Researcher: What surface does this 63-residue minibinder cover on the bacterial HTH hxlR-type domain-containing protein?

The target sequence is MEPDVFDPNCGSREVLDLIADKWSALILYALRGRTLRHAELRRALGGISQKMLTQTLRTLETDGIVRRVAFPVVPPHVEYSLTALGESLSPLLTEVCRWAEDNLTDIQAARAVNAHG

The starting binder is EKLDFKEMTLTPVYLGDDALALFLTAKDENGEEVEYEFLVDGYKKDSEEFKKAYEEYKEKYLN

Predicted starting complex, target first:
Amino acid sequence: MEPDVFDPNCGSREVLDLIADKWSALILYALRGRTLRHAELRRALGGISQKMLTQTLRTLETDGIVRRVAFPVVPPHVEYSLTALGESLSPLLTEVCRWAEDNLTDIQAARAVNAHG
Amino acid sequence: EKLDFKEMTLTPVYLGDDALALFLTAKDENGEEVEYEFLVDGYKKDSEEFKKAYEEYKEKYLN
Repeated sequence: MEPDVFDPNCGSREVLDLIADKWSALILYALRGRTLRHAELRRALGGISQKMLTQTLRTLETDGIVRRVAFPVVPPHVEYSLTALGESLSPLLTEVCRWAEDNLTDIQAARAVNAHG
Repeated sequence: EKLDFKEMTLTPVYLGDDALALFLTAKDENGEEVEYEFLVDGYKKDSEEFKKAYEEYKEKYLN
């Protein structure tokens, strides 16, 4: 069967859900070309809880987007990086993040008008 | 090989019945937060296996 994002039963919709999740998008953006620990990711993203970051990273690992590597050292050392699949997705999400930054003022202006109207 | 940090705590993270991670959080000499992640994959949050792992990490890394 050919994948079809307009088919509500197609697994490609779960991929779109990943792209639509802001924490997933920010994680891929932060990990582009980098390897980071959990605390470093949390600081880079800002505003994400330890719980939410952990849960999101595990989902991304399960989906084959993020790689988690543990080192048997003292203290424990766990690193996160993008897989080849994650690296292929990261540029697209970087452009989405840039669009959000570039168009924030216009969106805020529209919200202000529509909330009063 | 005890850690020389202040305000050390262990914090579990769960999803449903599964343990996802166990974090050691602390402050260094400058008051900066440090955080380390222990692997607890495959444990259920209420299991004896997880309780034992928690106590072993506590003993190994905390005073």

Modeller: It lays three strands across the target's helical surface, from His38 to Arg58, reaching the neighbouring strands and the loop containing Pro75 and Pro76. Every structure and binding verdict here comes from calculation, not experiment.

Researcher: Each mutant is made from, and compared with, the best binder so far, the parent sequence. Take L20P/E35Y. Binder Leu20 rests against target Thr54, Gln55 and Arg58. Binder Glu35 hydrogen-bonds to target His38, Gln50 and the Ala39 backbone, and forms a salt bridge with Arg42.

Modeller: Computed binding goes down, and no reliable bound arrangement emerges. Proline may distort the strand, and tyrosine removes a complementary charge, so either swap could be responsible.

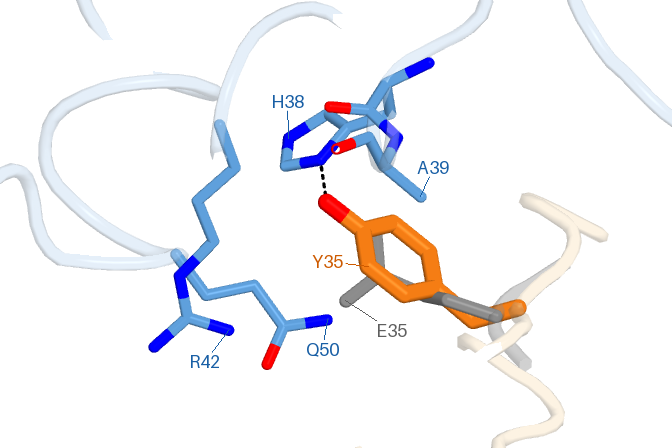
E35Y is shown with the old side chain gray, the new one orange, and target His38, Ala39, Arg42 and Gln50 blue. Throughout, dashed lines are the polar contacts of just the one model drawn; the text follows the consensus of the predictions, so the two can differ.

Researcher: What about E35K alone, at that same polar cluster?

Modeller: It is a poorer predicted binder, with uncertain placement. Lysine probably repels target Arg42, and its charged side chain cannot accept hydrogen bonds as glutamate does.

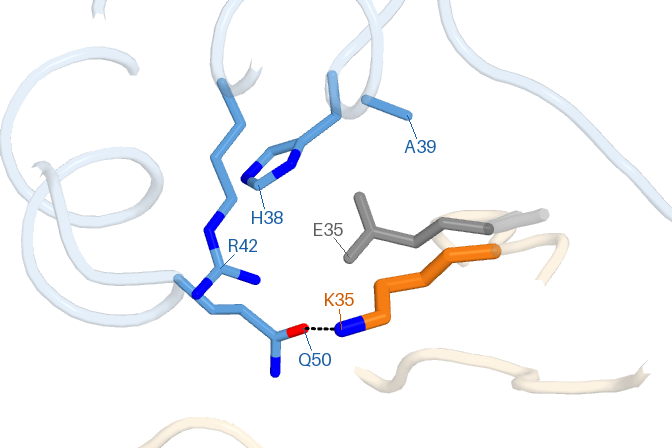
E35K appears with target His38, Ala39, Arg42 and Gln50.

Researcher: And V13G/L39P? Binder Val13 lies against target Lys51 and Thr54, while Leu39, in a binder loop, touches target Ala70.

Modeller: Computed binding drops, leaving the contacts unresolved. Glycine removes a packing side chain and may loosen the first strand, but the two swaps cannot be judged separately.

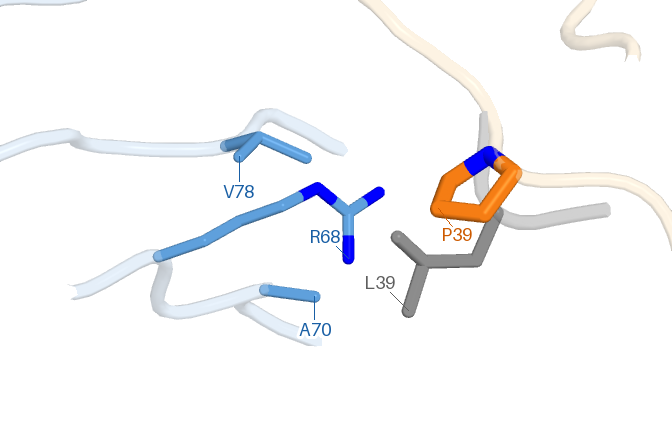
L39P appears with target Arg68, Ala70 and Val78.

Researcher: In E1D/F23L, binder Glu1 only grazes target Val74, whereas binder Phe23, on the second strand, nestles against target His38, Gln50 and Thr54.

Modeller: This mutant is a poorer predicted binder and has no dependable fit. Leucine may not fill the ring's space, although Asp1 could also contribute.

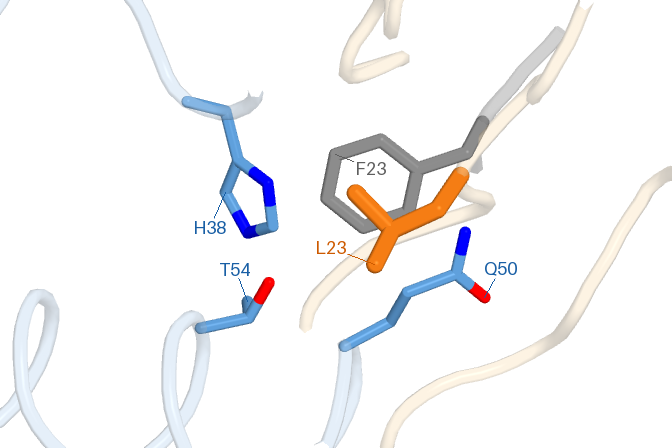
F23L is drawn with target His38, Gln50 and Thr54.

Researcher: How does T9V/V13P fare? Binder Thr9 has no lasting contact, and Val13 meets target Lys51 and Thr54.

Modeller: Computed binding falls sharply, and the binder's position is unclear. Both swaps lie in the first strand, which proline plausibly disrupts because it lacks a backbone amide hydrogen.

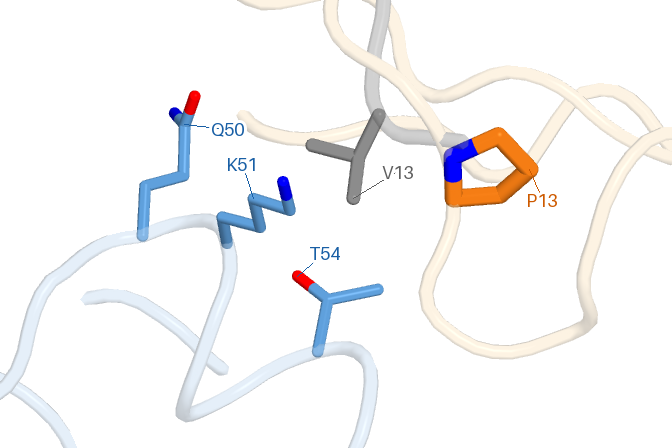
V13P is overlaid on the parent's pose, with target Gln50, Lys51 and Thr54.

Researcher: F23Y/D41E changes the ring beside target His38, along with binder loop residue Asp41, which forms salt bridges with target Arg58 and Arg68.

Modeller: Computed binding goes down, with no trustworthy complex to inspect. Both swaps are conservative, so at least one site may have little tolerance for extra length.

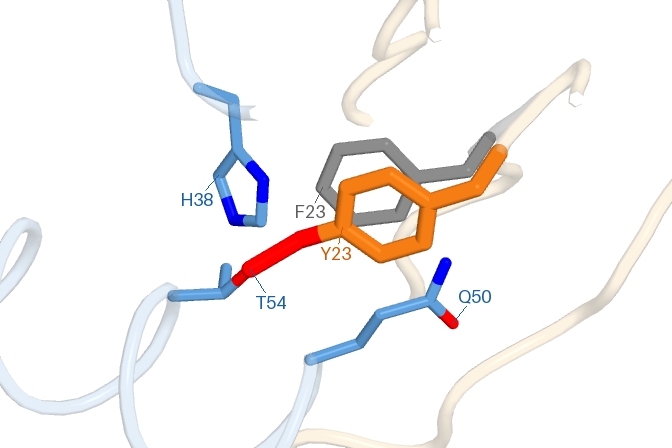
F23Y is drawn with target His38, Gln50 and Thr54.

Researcher: E33K/D41T replaces that same aspartate and binder Glu33, which pairs with target Arg42.

Modeller: The result is a poorer predicted binder without a well-defined placement. Losing negative charge opposite the target's arginines is a likely cause, at either position or both.

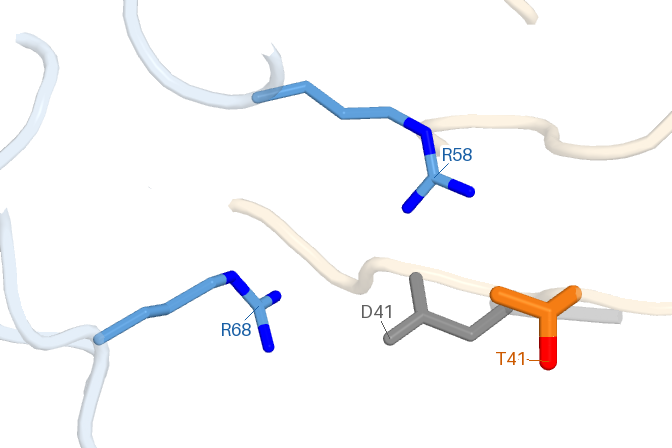
D41T appears with target Arg58 and Arg68.

Researcher: What of T25N/A26G, on the second strand? Binder Thr25 brushes target Gln50, and binder Ala26 has no regular partner.

Modeller: Computed binding goes up, and this becomes the parent sequence. Asn25 hydrogen-bonds to target Gln50, while Gly26 makes no consistent contact. The amide's longer reach may explain the gain, though glycine could act through the backbone.

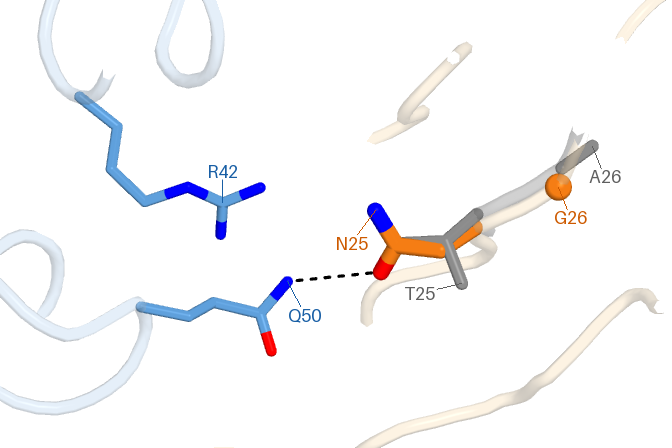
T25N/A26G is shown with target Arg42 and Gln50.

Researcher: Now D41A by itself, replacing the partner of target Arg58 and Arg68.

Modeller: Computed binding declines. Ala41 loses both salt bridges, and binder Glu37 picks up one with target Arg68. That apparently fails to compensate, suggesting that the aspartate's charge is well placed.

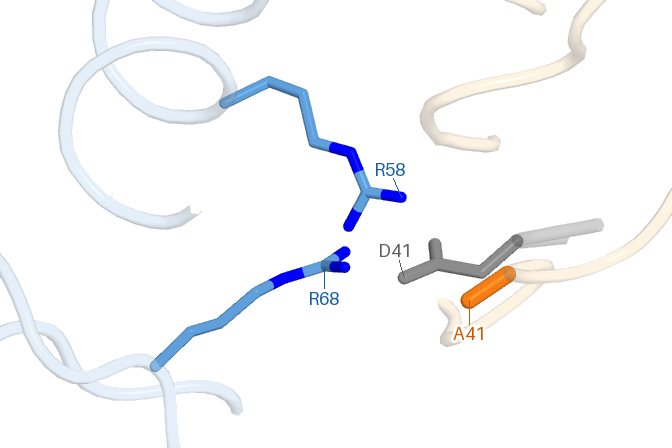
D41A appears with target Arg58 and Arg68.

Researcher: Consider L15N/L39P. Binder Leu15 skims target Gln55, and binder Leu39 sits against target Ala70.

Modeller: It is a better predicted binder, and both swaps join the parent sequence. Asn15 still only skims target Gln55, but Pro39 contacts target Ala70, Pro76 and Val78. Binder Tyr36 gains hydrogen bonds to the backbone of target Pro75 and Pro76, and leans on His77. Proline may shape the binder's loop to fit here. If so, V13G outweighs that benefit in the earlier pairing, but neither mutant isolates it.

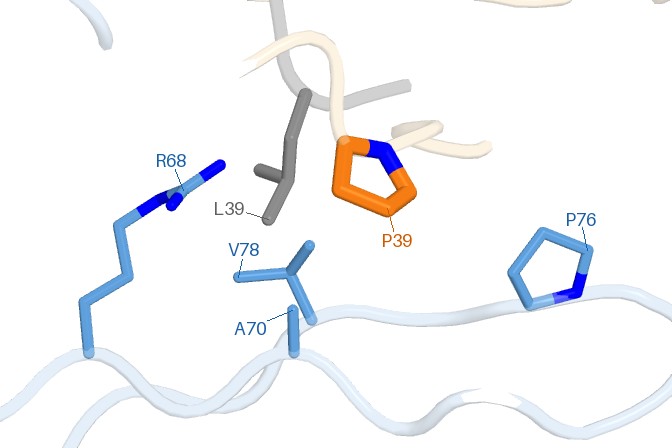
L39P is drawn with target Arg68, Ala70, Pro76 and Val78.

Researcher: L20W/Y61P alters the leucine against target Thr54, Gln55 and Arg58, plus Tyr61, which reaches from the binder's helix to target Pro75.

Modeller: Computed binding drops steeply. Trp20 loses target Thr54, and binder Tyr14 loses its backbone hydrogen bond to target Gln55. Pro61 disengages, although binder Leu62 now meets target Pro75. Tryptophan's bulk, proline's disturbance of the helix, or both could be the cause.

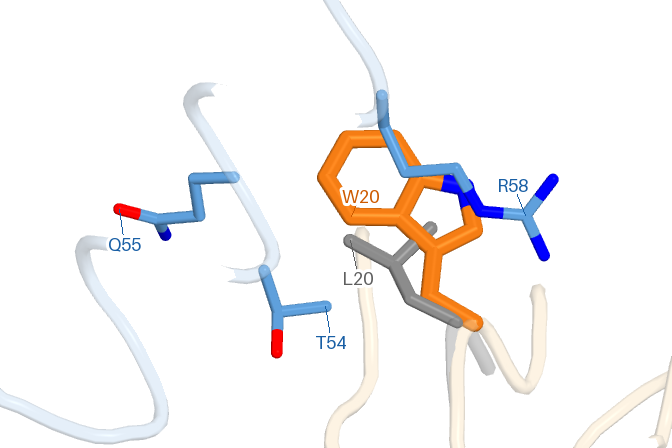
L20W is shown with target Thr54, Gln55 and Arg58.

Researcher: And Y61I alone, at that contact with target Pro75?

Modeller: It is a far poorer predicted binder. Ile61 makes no lasting contact, and binder Tyr36 loses its hydrogen bonds to the target loop. Tyr61 therefore seems to support the neighbouring contacts as well as its own.

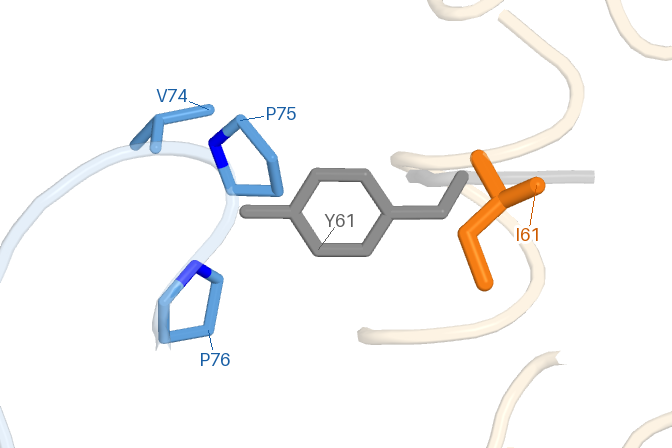
Y61I appears with target Val74, Pro75 and Pro76.

Researcher: N25K/P39L changes the asparagine bonded to target Gln50 and the proline against target Ala70, Pro76 and Val78.

Modeller: Computed binding goes down a long way. Lys25 keeps the hydrogen bond, but Leu39 touches target Arg68 and Ala70, leaving Pro76 and Val78. Binder Tyr36 loses its loop hydrogen bonds and its contact with target His77. This fits a positioning role for Pro39, though lysine's charge may also hurt.

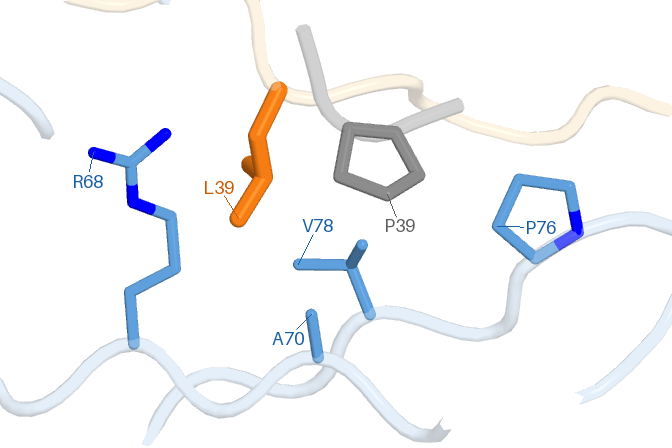
P39L is drawn with target Arg68, Ala70, Pro76 and Val78.

Researcher: What happens with Y36D/K60V? Binder Tyr36 engages target Pro75, Pro76 and His77, while binder Lys60 just reaches target Val74.

Modeller: The mutant is a much poorer predicted binder. Neither new residue holds a contact, and binder Leu3 comes off target Pro75. Aspartate probably lacks the reach and flat surface that suit proline rings, although K60V is not ruled out.

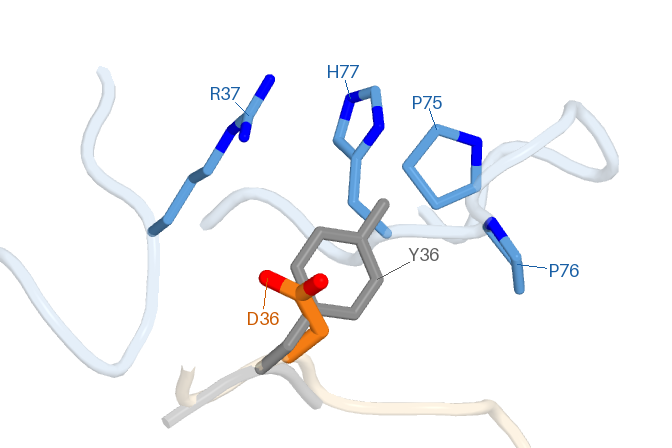
Y36D is shown with target Arg37, Pro75, Pro76 and His77.

Researcher: In A21L/Y61F, binder Ala21 lightly touches target Thr54, and binder Tyr61 rests on target Pro75.

Modeller: Computed binding falls heavily, and the geometry is too uncertain for contacts to explain why. Leucine might crowd the interface, or the tyrosine hydroxyl might matter.

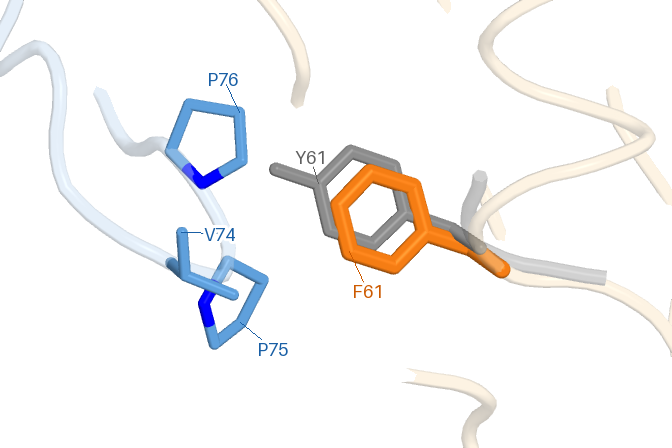
Y61F appears with target Val74, Pro75 and Pro76.

Researcher: Y57R replaces another tyrosine of the binder's helix, this one against target Pro76.

Modeller: That gives a far poorer predicted binder. Arg57 finds no stable partner, and binder Tyr36 again loses its loop hydrogen bonds and target His77. The aromatic ring probably helps hold this patch together.

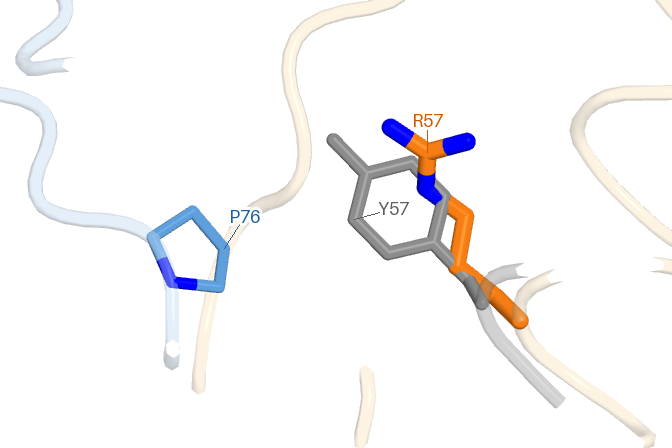
Y57R is drawn with target Pro76.

Researcher: And Y14F/Y61V? Binder Tyr14 hydrogen-bonds through its backbone to target Gln55, and binder Tyr61 meets target Pro75.

Modeller: Computed binding goes down sharply. Phe14 only grazes target Gln55, Val61 loses contact, and binder Tyr36 loses its loop hydrogen bonds. The resemblance to Y61I points to position 61, without clearing Y14F.

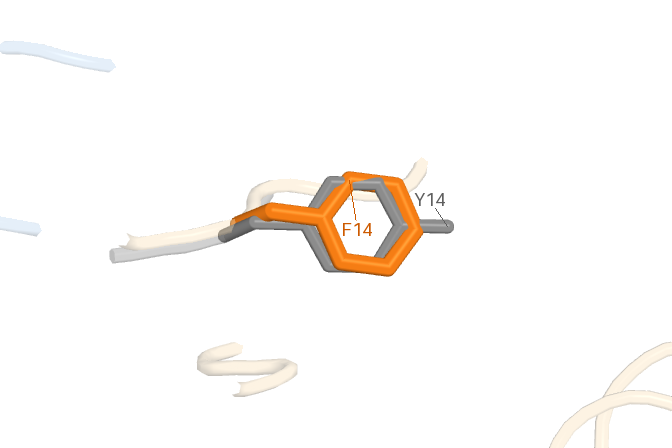
Y14F is shown with no target residue near enough to draw.

Researcher: What about L20I? The leucine lies against target Thr54, Gln55 and Arg58, with a backbone hydrogen bond to that arginine.

Modeller: Computed binding rises, and the swap is kept. Ile20 preserves those contacts, binder Val40 gains a backbone hydrogen bond to target Arg58, and binder Pro39 reaches target His77. Isoleucine branches close to the backbone and favors strands, so it may seat the sheet more snugly.

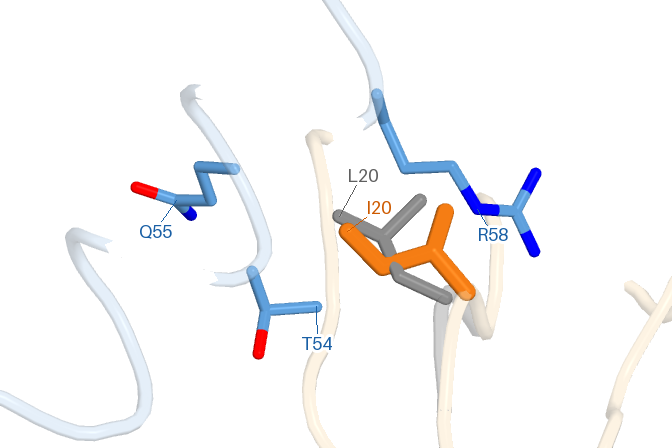
L20I appears with target Thr54, Gln55 and Arg58.

Researcher: Which design is best overall?

Modeller: The one carrying L15N/L20I/T25N/A26G/L39P, a far better predicted binder than the start.

Its sequence is EKLDFKEMTLTPVYNGDDAIALFLNGKDENGEEVEYEFPVDGYKKDSEEFKKAYEEYKEKYLN

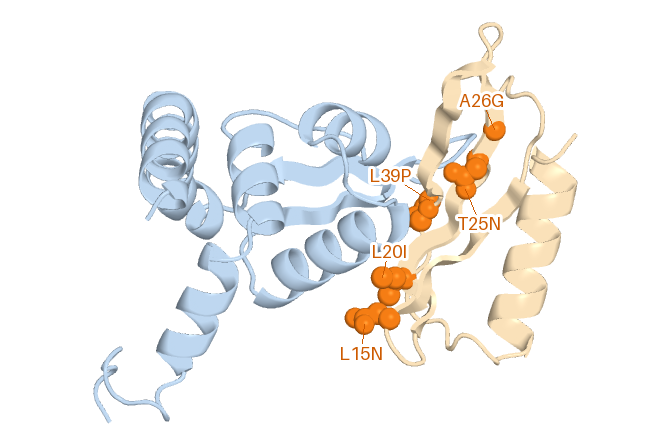
The whole final complex shows the target pale blue, the binder pale orange, and side chains that differ from the start as orange spheres.

Researcher: So what does this target want from a binder?

Modeller: On the target's helices, the predictions favor closely fitting hydrophobic side chains: binder Val13, Ile20 and Phe23 around target Thr54. They also favor acids facing arginines, with binder Glu35 at target Arg42 and binder Asp41 at target Arg58 and Arg68. Binder Asn25 offers an amide to target Gln50, though its benefit is not isolated.

Around target Pro75 and Pro76, they favor binder Tyr36, Tyr57 and Tyr61, probably helped by Pro39. These appear to work together, since single swaps at 57 or 61 also break Tyr36's hydrogen bonds.

The predictions argue against reversing the charge at binder position 35, removing it at 41, or replacing those tyrosines. With less certainty, because the evidence comes from paired swaps, they also disfavor proline at strand positions 13 and 20, glycine at 13, and extra bulk at 20 or 21.